The target is a ribosomal subunit interface protein, or possibly one domain of it, from an unclassified member of Candidatus Rokubacteria.

Target sequence: MAAIKIEFRGSGEGRALRARVSAQLTGLVDALEFRPTSVRATFTDENGPKGGNAFRCALEVRLPRRTAVHVEAVSTTPRLAFDGGLAKLERQLARVRDTARALKRRPKKYFVAKRALSP

Its site is mostly helical. One stretch runs from A16 to A31, with L32 in the adjoining loop, and another runs from R79 to R97. Alanines and leucines offer nonpolar surface among charged side chains such as R20, R79, E90 and R97. The binder is a nanobody of 120 residues, numbered sequentially along the chain, without an antibody numbering scheme.

Starting nanobody: QVQLQESGGGLVQPGGSLRLSCAASGSIAGIPKMGWYRQAPGKQREQVATILAQGITKYADSVKGRFTISRDNAKNTVYLQMNSLKPEDTAVYYCNAANFDDSYREYESWGQGTQVTVSS

Structure prediction before any mutation:
């Protein structure tokens, strides 16, 4: 299993979240039974020098022989940005799993016929 | 911390069905993970089914296709629908919630358990 990499850019706001982010991303990967090659979370303080309420969380999961899944959310705190990003990641990874399951169930006859019609 | 109370256990014949309920004392909408575990006499407690806040589920291999976990955030309740029950499903079933406190420390809440007995 690949290590989860968590990076804080800018002020470092949200570092207290590290354990929660690691636990929840691990739980998501385990629940979907994926074996990712990498899992990454990047937190960015998007405020100006005076501070503010714009924090970005970017989440990336790379899977073997598949396009990586990337999501982002911006919110008033790093925790809320992570919650939003995680919800998006959950939905997209579930779609990847469901598509993979559907392809495994396709009859060979249908699969061959479709390929024969393609140029 | 949220308190959990299971219900719906009982005695059932092989092939029968039961629906377990786990009522929470507070909102479950923000709880990252909830689930059902079971423990037979003399055995270690094992995970049966889990459900994440956004609805992604995972099942033990022994119950896939027979059990369904679901959550109802409006009622603050998690369910386990158990179909095609077998004697080996006999156990005390526990509800679990894995959450984080205000200091981002992980903690778990457990119910007291409900007995499920599958016997002729």
């Amino acid at each position: 299993m690949a290590a989860i990499k968590i990076e804080f850019r800018g002020s470092g706001e949200g570092r207290a979240l590290r354990a929660r982010v690691s636990a929840q991303l691990t739980g998501l990967v385990d629940a979907l039974e994926f074996r990712p090659t990498s899992v990454r979370a990047t937190f960015t303080d998007e405020n100006g020098p005076k501070g503010g309420n714009a924090f970005r969380c970017a989440l990336e999961v790379r899977l073997p022989r598949r396009t990586a899944v990337h999501v982002e959310a911006v919110s008033t705190t790093p925790r809320l940005a992570f919650d939003g990003g995680l919800a998006k990641l959950e939905r997209q990874l579930a779609r990847v799993r469901d598509t993979a399951r559907a392809l495994k169930r396709r009859p060979k006859k249908y699969f061959v016929a479709k390929r024969a019609l393609s140029p | 911390q949220v308190q959990l109370q299971e219900s719906g256990g009982g005695l059932v014949q092989p092939g029968g069905s039961l629906r377990l309920s786990c009522a929470a004392s507070g909102s479950i909408a923000g709880i990252p993970k909830m689930g059902w575990y079971r423990q037979a006499p003399g055995k270690q407690r094992e995970q049966v089914a889990t459900i994440l806040a956004q609805g992604i589920t995972k099942y033990a291999d022994s119950v896939k296709g027979r059990f369904t976990i679901s959550r109802d955030n409006a009622k603050n309740t998690v369910y386990l629908q158990m179909n095609s029950l077998k004697p080996e499903d006999t156990a005390v079933y526990y509800c679990n919630a894995a959450n984080f406190d205000d200091s981002y420390r992980e903690y778990e809440s457990w119910g007291q358990g409900t007995q499920v007995t599958v016997s002729s």

At the start, the nanobody's CDR1 meets target Q24, its CDR2 lies against the region around A31 and E90, and its CDR3 covers A16 to A23. Its framework K64 forms a salt bridge with target E33. All structures here are predicted, and each change in binding reflects a model's assessment of the interface, with nothing measured. Every mutant is built on the best design so far and compared with it.

Q: The nanobody's Y104, in CDR3, rests against target A16 and L17. What does Y104D do?

A: Predicted binding is weaker. The model cannot place the mutant with confidence, so there are no new contacts to read. Losing a broad aromatic ring from a nonpolar patch is a plausible cost in this design, and the starting sequence stays.

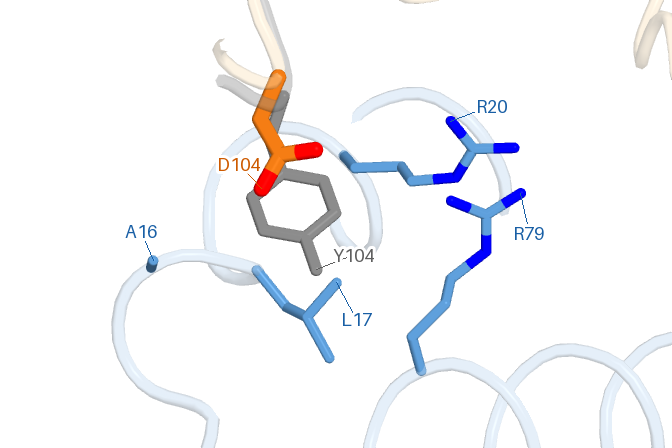
Y104D overlaid on the earlier pose near target A16, L17, R20 and R79, with the old side chain gray, the new one orange and target residues blue. Throughout, dashed lines are the polar contacts of just the one model drawn; some don't hold up in repeat predictions, and the text doesn't count them.

Q: E108, also in the binder's CDR3, has no steady contact with the target. Does shortening it with E108D matter?

A: The mutant is less likely to bind, by the model, and has no reliable pose. The charge is unchanged, and the contacts do not explain the loss.

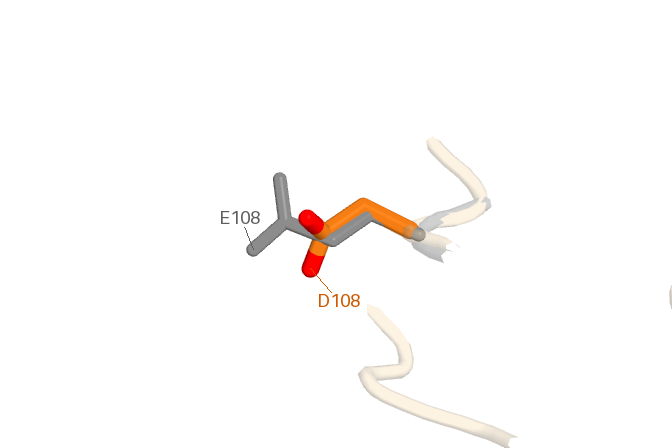
E108D on the earlier pose, with no target residue close enough to draw.

Q: In CDR2, the binder's L52 packs against target L28 and A31. What happens when L52G removes its side chain?

A: Predicted affinity decreases, and the docking becomes uncertain. Glycine probably leaves a gap over these nonpolar residues, and it may also loosen the loop.

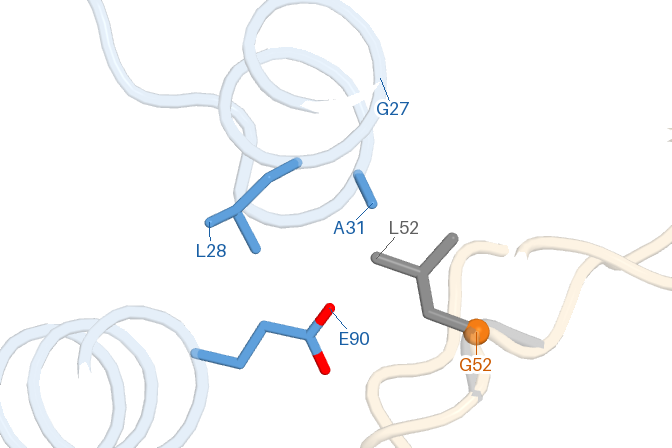
L52G on the earlier pose, beside target G27, L28, A31 and E90.

Q: The binder's G30, in CDR1, only grazes target R20. How does G30I fare?

A: This replacement is computed to be unfavorable, with no dependable placement. So faint a contact explains little, though glycine can adopt backbone shapes that a branched isoleucine cannot.

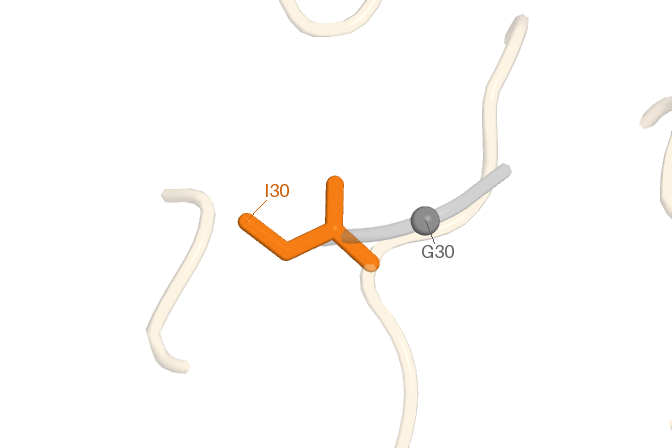
G30I on the earlier pose, with no target residue in drawing range.

Q: Return to the binder's L52, lying on target L28 and A31. What about the larger side chain of L52Y?

A: Predicted binding weakens, and the model is unsure of the pose. With both glycine and tyrosine losing ground, the likely reading is that this spot suits a medium-sized nonpolar side chain.

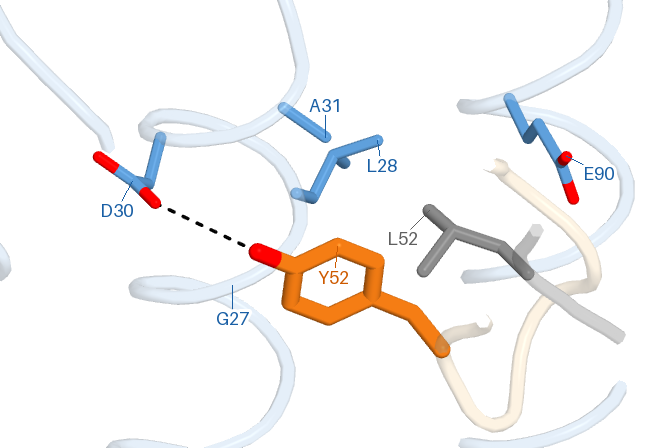
L52Y with target G27, L28, D30, A31 and E90.

Q: P32, in the nanobody's CDR1, sits against target Q24. What follows from P32E?

A: By the model, binding becomes less likely, and no trustworthy complex emerges. Proline restrains the backbone and offers a compact ring for packing, and a flexible, charged glutamate may supply neither benefit.

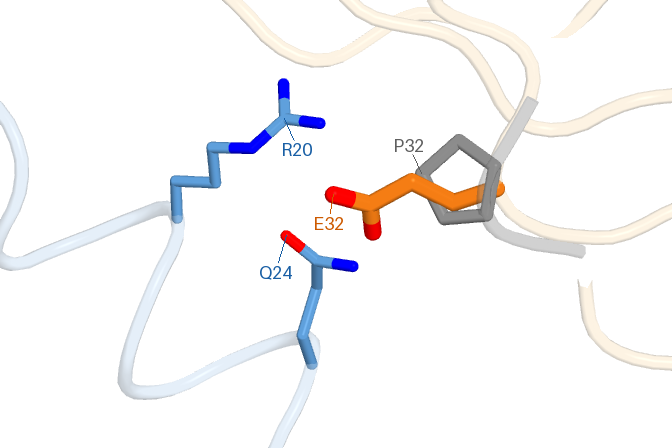
P32E on the earlier pose, near target R20 and Q24.

Q: The binder's A53, in CDR2, makes no consistent contact with the target. What does adding a hydroxyl through A53S do?

A: Predicted affinity increases greatly, and this mutant becomes the best design so far. S53 itself only brushes target E90, but new contacts appear elsewhere. Binder Q54 hydrogen-bonds to target R91, binder T57 makes a backbone hydrogen bond to target R97, and binder Y104 now packs against target R79. The serine may help CDR2 settle in a way that seats the whole nanobody better.

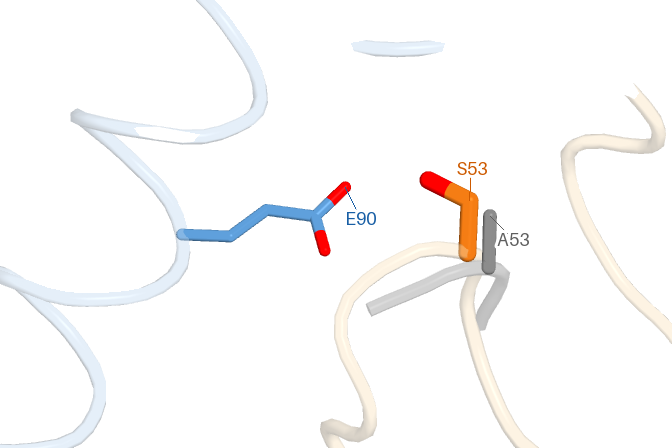
A53S beside target E90.

Q: With S53 in place, the binder's Y104 touches target A16, L17, R20 and R79. What does Y104D do in this setting?

A: This time predicted binding is stronger, and D104 is carried forward with S53. The aspartate packs against target A16 and R20 and forms salt bridges with R20 and R79. A negative charge suits this pair of arginines. Since the same replacement lost ground before, it seems to pay only once the rest of the interface holds it within their reach.

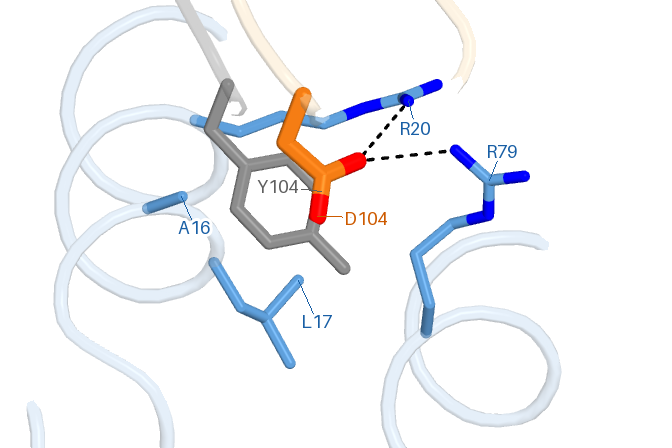
Y104D among target A16, L17, R20 and R79.

Q: Binder I56 packs against target A31, E90 and A94. Binder K58 touches target A31 and hydrogen-bonds to the backbone of D30, while binder F100 covers target R20, A23 and Q24. What comes of I56L, K58T and F100Q together?

A: The combination is computed to be highly unfavorable, and the model finds no convincing pose. Leucine branches differently from isoleucine, threonine lacks lysine's reach, and glutamine has no aromatic face. Any of these could matter, but their effects cannot be separated.

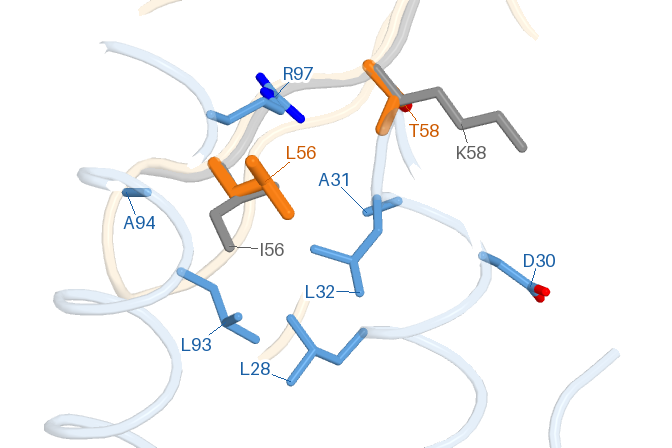
I56L and K58T on the earlier pose, with target residues including D30, A31, A94 and R97.

Q: The binder's D104 touches target A16 and pairs with R20 and R79. How does the nonpolar replacement D104I compare?

A: Predicted affinity falls sharply, leaving the pose uncertain. Isoleucine cannot form either salt bridge, and it lacks the broad ring that tyrosine offered. Nonpolar character alone appears insufficient here, so D104 stays.

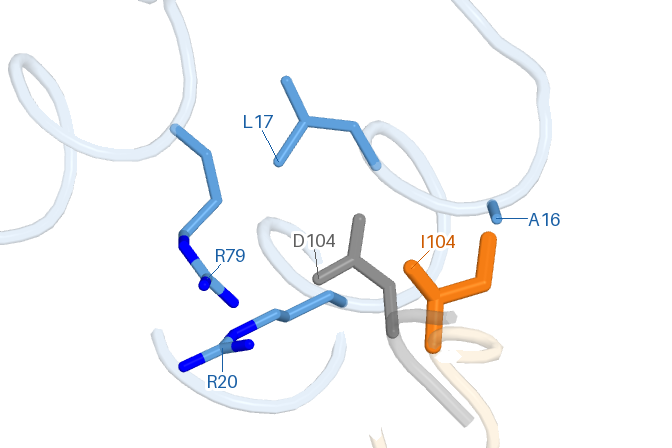
D104I on the earlier pose, facing target A16, L17, R20 and R79.

Q: In the best design so far, binder S53 hydrogen-bonds to target E90. What is the effect of S53R?

A: The mutant is far less likely to bind, by the model, and cannot be placed reliably. Arginine could in principle pair with glutamate, but it is much bulkier than serine and may not be accommodated in this version of the nanobody.

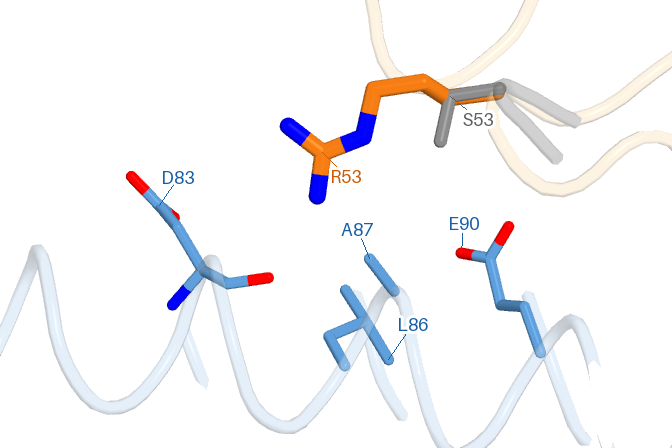
S53R on the earlier pose, near target D83, L86, A87 and E90.

Q: The binder's P32 still lies against target Q24. What happens with a small polar residue, P32S?

A: Predicted binding is weaker. S32 keeps the contact with Q24, yet binder L52 loses target A31 and binder T57 loses its backbone hydrogen bond to target R97. Taken with P32E, this suggests that proline helps hold the binding loops in position, beyond what it touches directly.

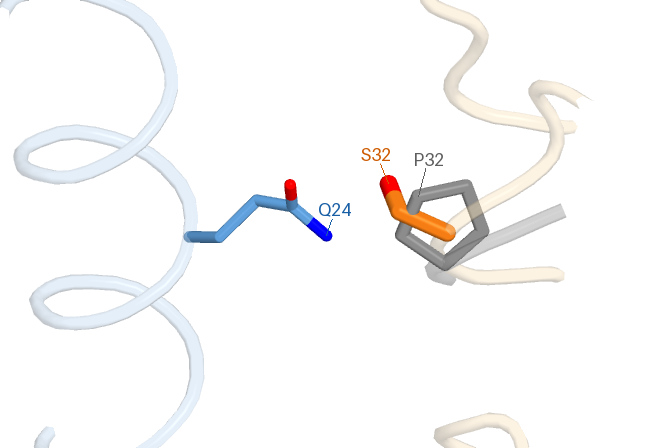
P32S next to target Q24.

Q: Binder I56, in CDR2, nestles against target A31, E90 and A94. What does trimming it with I56A do?

A: Predicted affinity decreases steeply. The nanobody adopts a different pose, in which A56 has no steady contact with the target. Isoleucine probably anchors CDR2 between the two helical stretches, and a methyl group is too small for that job.

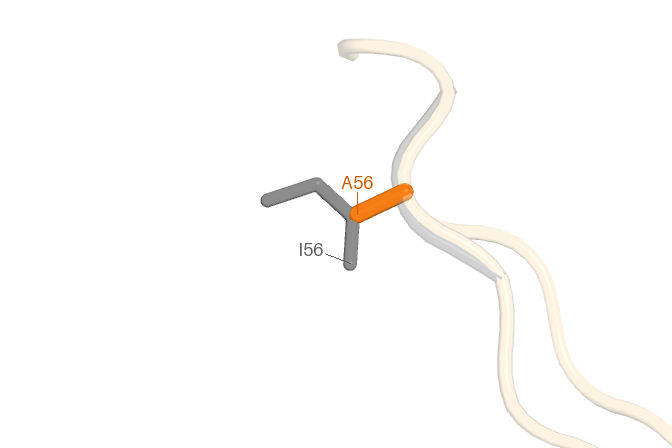
I56A with the old binder laid onto the new pose and no target residue near enough to draw.

Q: Binder P32 contacts target Q24, binder F100 covers target R20, A23 and Q24, and binder E106 just brushes target A23. How do P32L, F100L and E106Q fare together?

A: Binding is predicted to be much weaker, with no credible docking. The mutant gives up a rigid proline, an aromatic ring and a negative charge at once. The other replacements of P32 make that position a suspect, but the loss cannot be assigned to any one change.

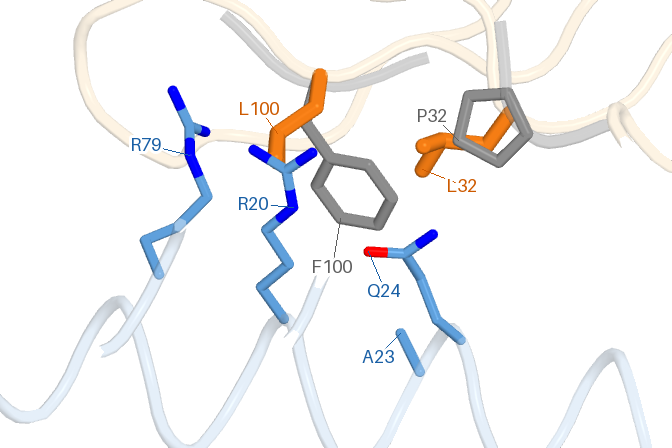
F100L and P32L on the earlier pose, with target R20, A23, Q24 and R79.

Q: Consider binder I56 again, against target A31, E90 and A94. What does an aromatic ring, I56F, bring?

A: The replacement is computed to be strongly unfavorable. F56 does reach widely, touching target L28, A31, L32, L93, A94 and R97. However, binder Q54 loses both its hydrogen bond and its packing with target R91, and binder T57 loses its backbone bond to target R97. The ring likely pushes the rest of CDR2 out of position, so broader contact at one residue costs its neighbors.

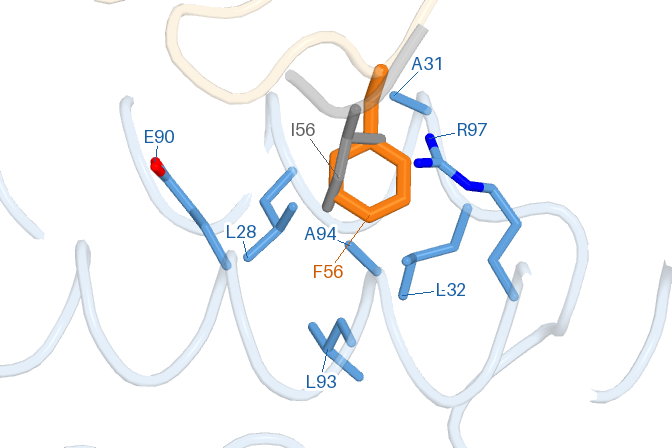
I56F with target L28, A31, L32, E90, L93, A94 and R97.

Q: K33, in the binder's CDR1, has no lasting contact with the target. What about K33R?

A: Predicted affinity is essentially unchanged, and the replacement is not kept. R33 makes no steady contact either, although binder I56 loses its contact with target A31. Exchanging one positive side chain for another probably matters little where neither engages the target.

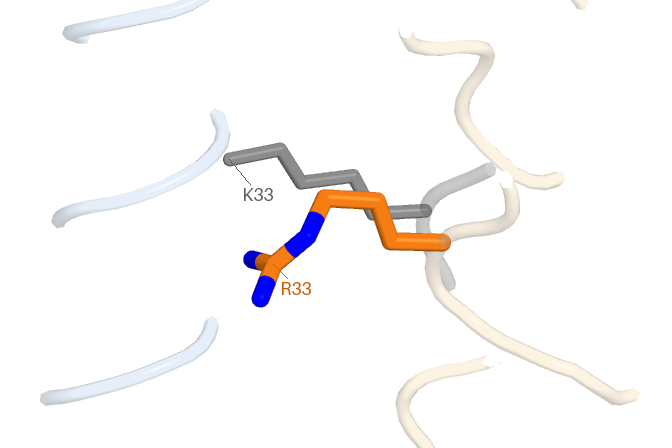
K33R, with no target residue close enough to be shown.

Q: Binder S53 hydrogen-bonds to target E90, binder T57 makes a backbone hydrogen bond to target R97, and binder D101 grazes target R20. What results from S53R, T57S and D101T together?

A: The mutant is more likely to bind, by the model, and becomes the best design so far with all three replacements. R53 makes a backbone hydrogen bond with target E90, with no salt bridge seen. S57 only lightly touches target A31 and R97, and T101 still just grazes target R20. These contacts do not explain the gain. S53R alone was very costly, so one or both of its companions seem to change how arginine is accommodated, and none can be credited individually.

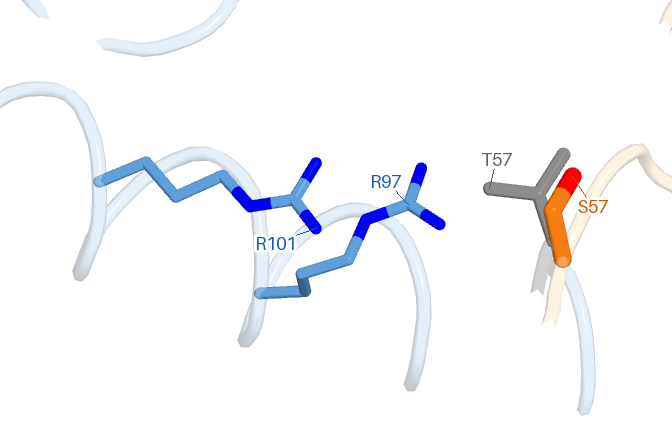
T57S near target R97 and R101.

Q: The binder's T101, in CDR3, has only that faint contact with target R20. How does T101F turn out?

A: Predicted binding is much weaker, and the model no longer settles on a pose. Aspartate and threonine are both small and polar, so a large ring may crowd the loop next to binder F100 and D104, though this is only an inference.

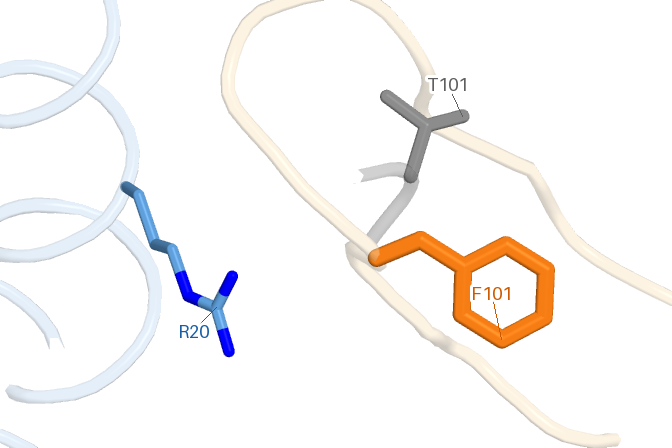
T101F on the earlier pose, beside target R20.

The best design overall is the mutant that combines S53R, T57S and D101T with the earlier Y104D. Relative to the start it carries A53R, T57S, D101T and Y104D. Its predicted binding is far stronger, and the model is confident in its interface.

Final nanobody: QVQLQESGGGLVQPGGSLRLSCAASGSIAGIPKMGWYRQAPGKQREQVATILRQGISKYADSVKGRFTISRDNAKNTVYLQMNSLKPEDTAVYYCNAANFTDSDREYESWGQGTQVTVSS

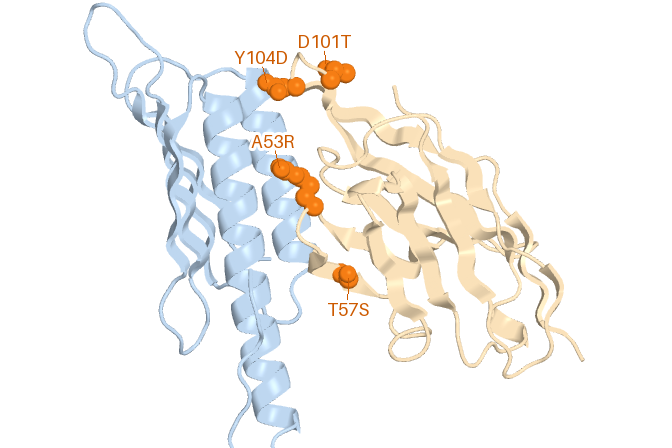
The final complex, with the target pale blue, the binder pale orange and the side chains that differ from the start as orange spheres.

What the predictions favor against this target is a closely fitted CDR2. Binder L52 lies on target L28, A31 and E90, and binder I56 on A31, E90 and A94. Both positions want medium-sized aliphatic side chains, since smaller and aromatic ones lose ground. Around them, binder R53 and Q54 make backbone hydrogen bonds with target E90, and binder K58 reaches the backbone of target D30.

In the other loops, the model favors proline at binder position 32, against target Q24, and aspartate at 104, facing target R20 and R79 once CDR2 is well seated. Binder F100 packs against target R20 and Q24, although, like K58, it was never replaced on its own.

The predictions argue against bulky side chains at binder positions 30 and 101, isoleucine at 104, shortening E108, and arginine at 53 without its accompanying replacements. They also favor judging each replacement in its setting, because both Y104D and S53R lose in one design and belong to a gain in another.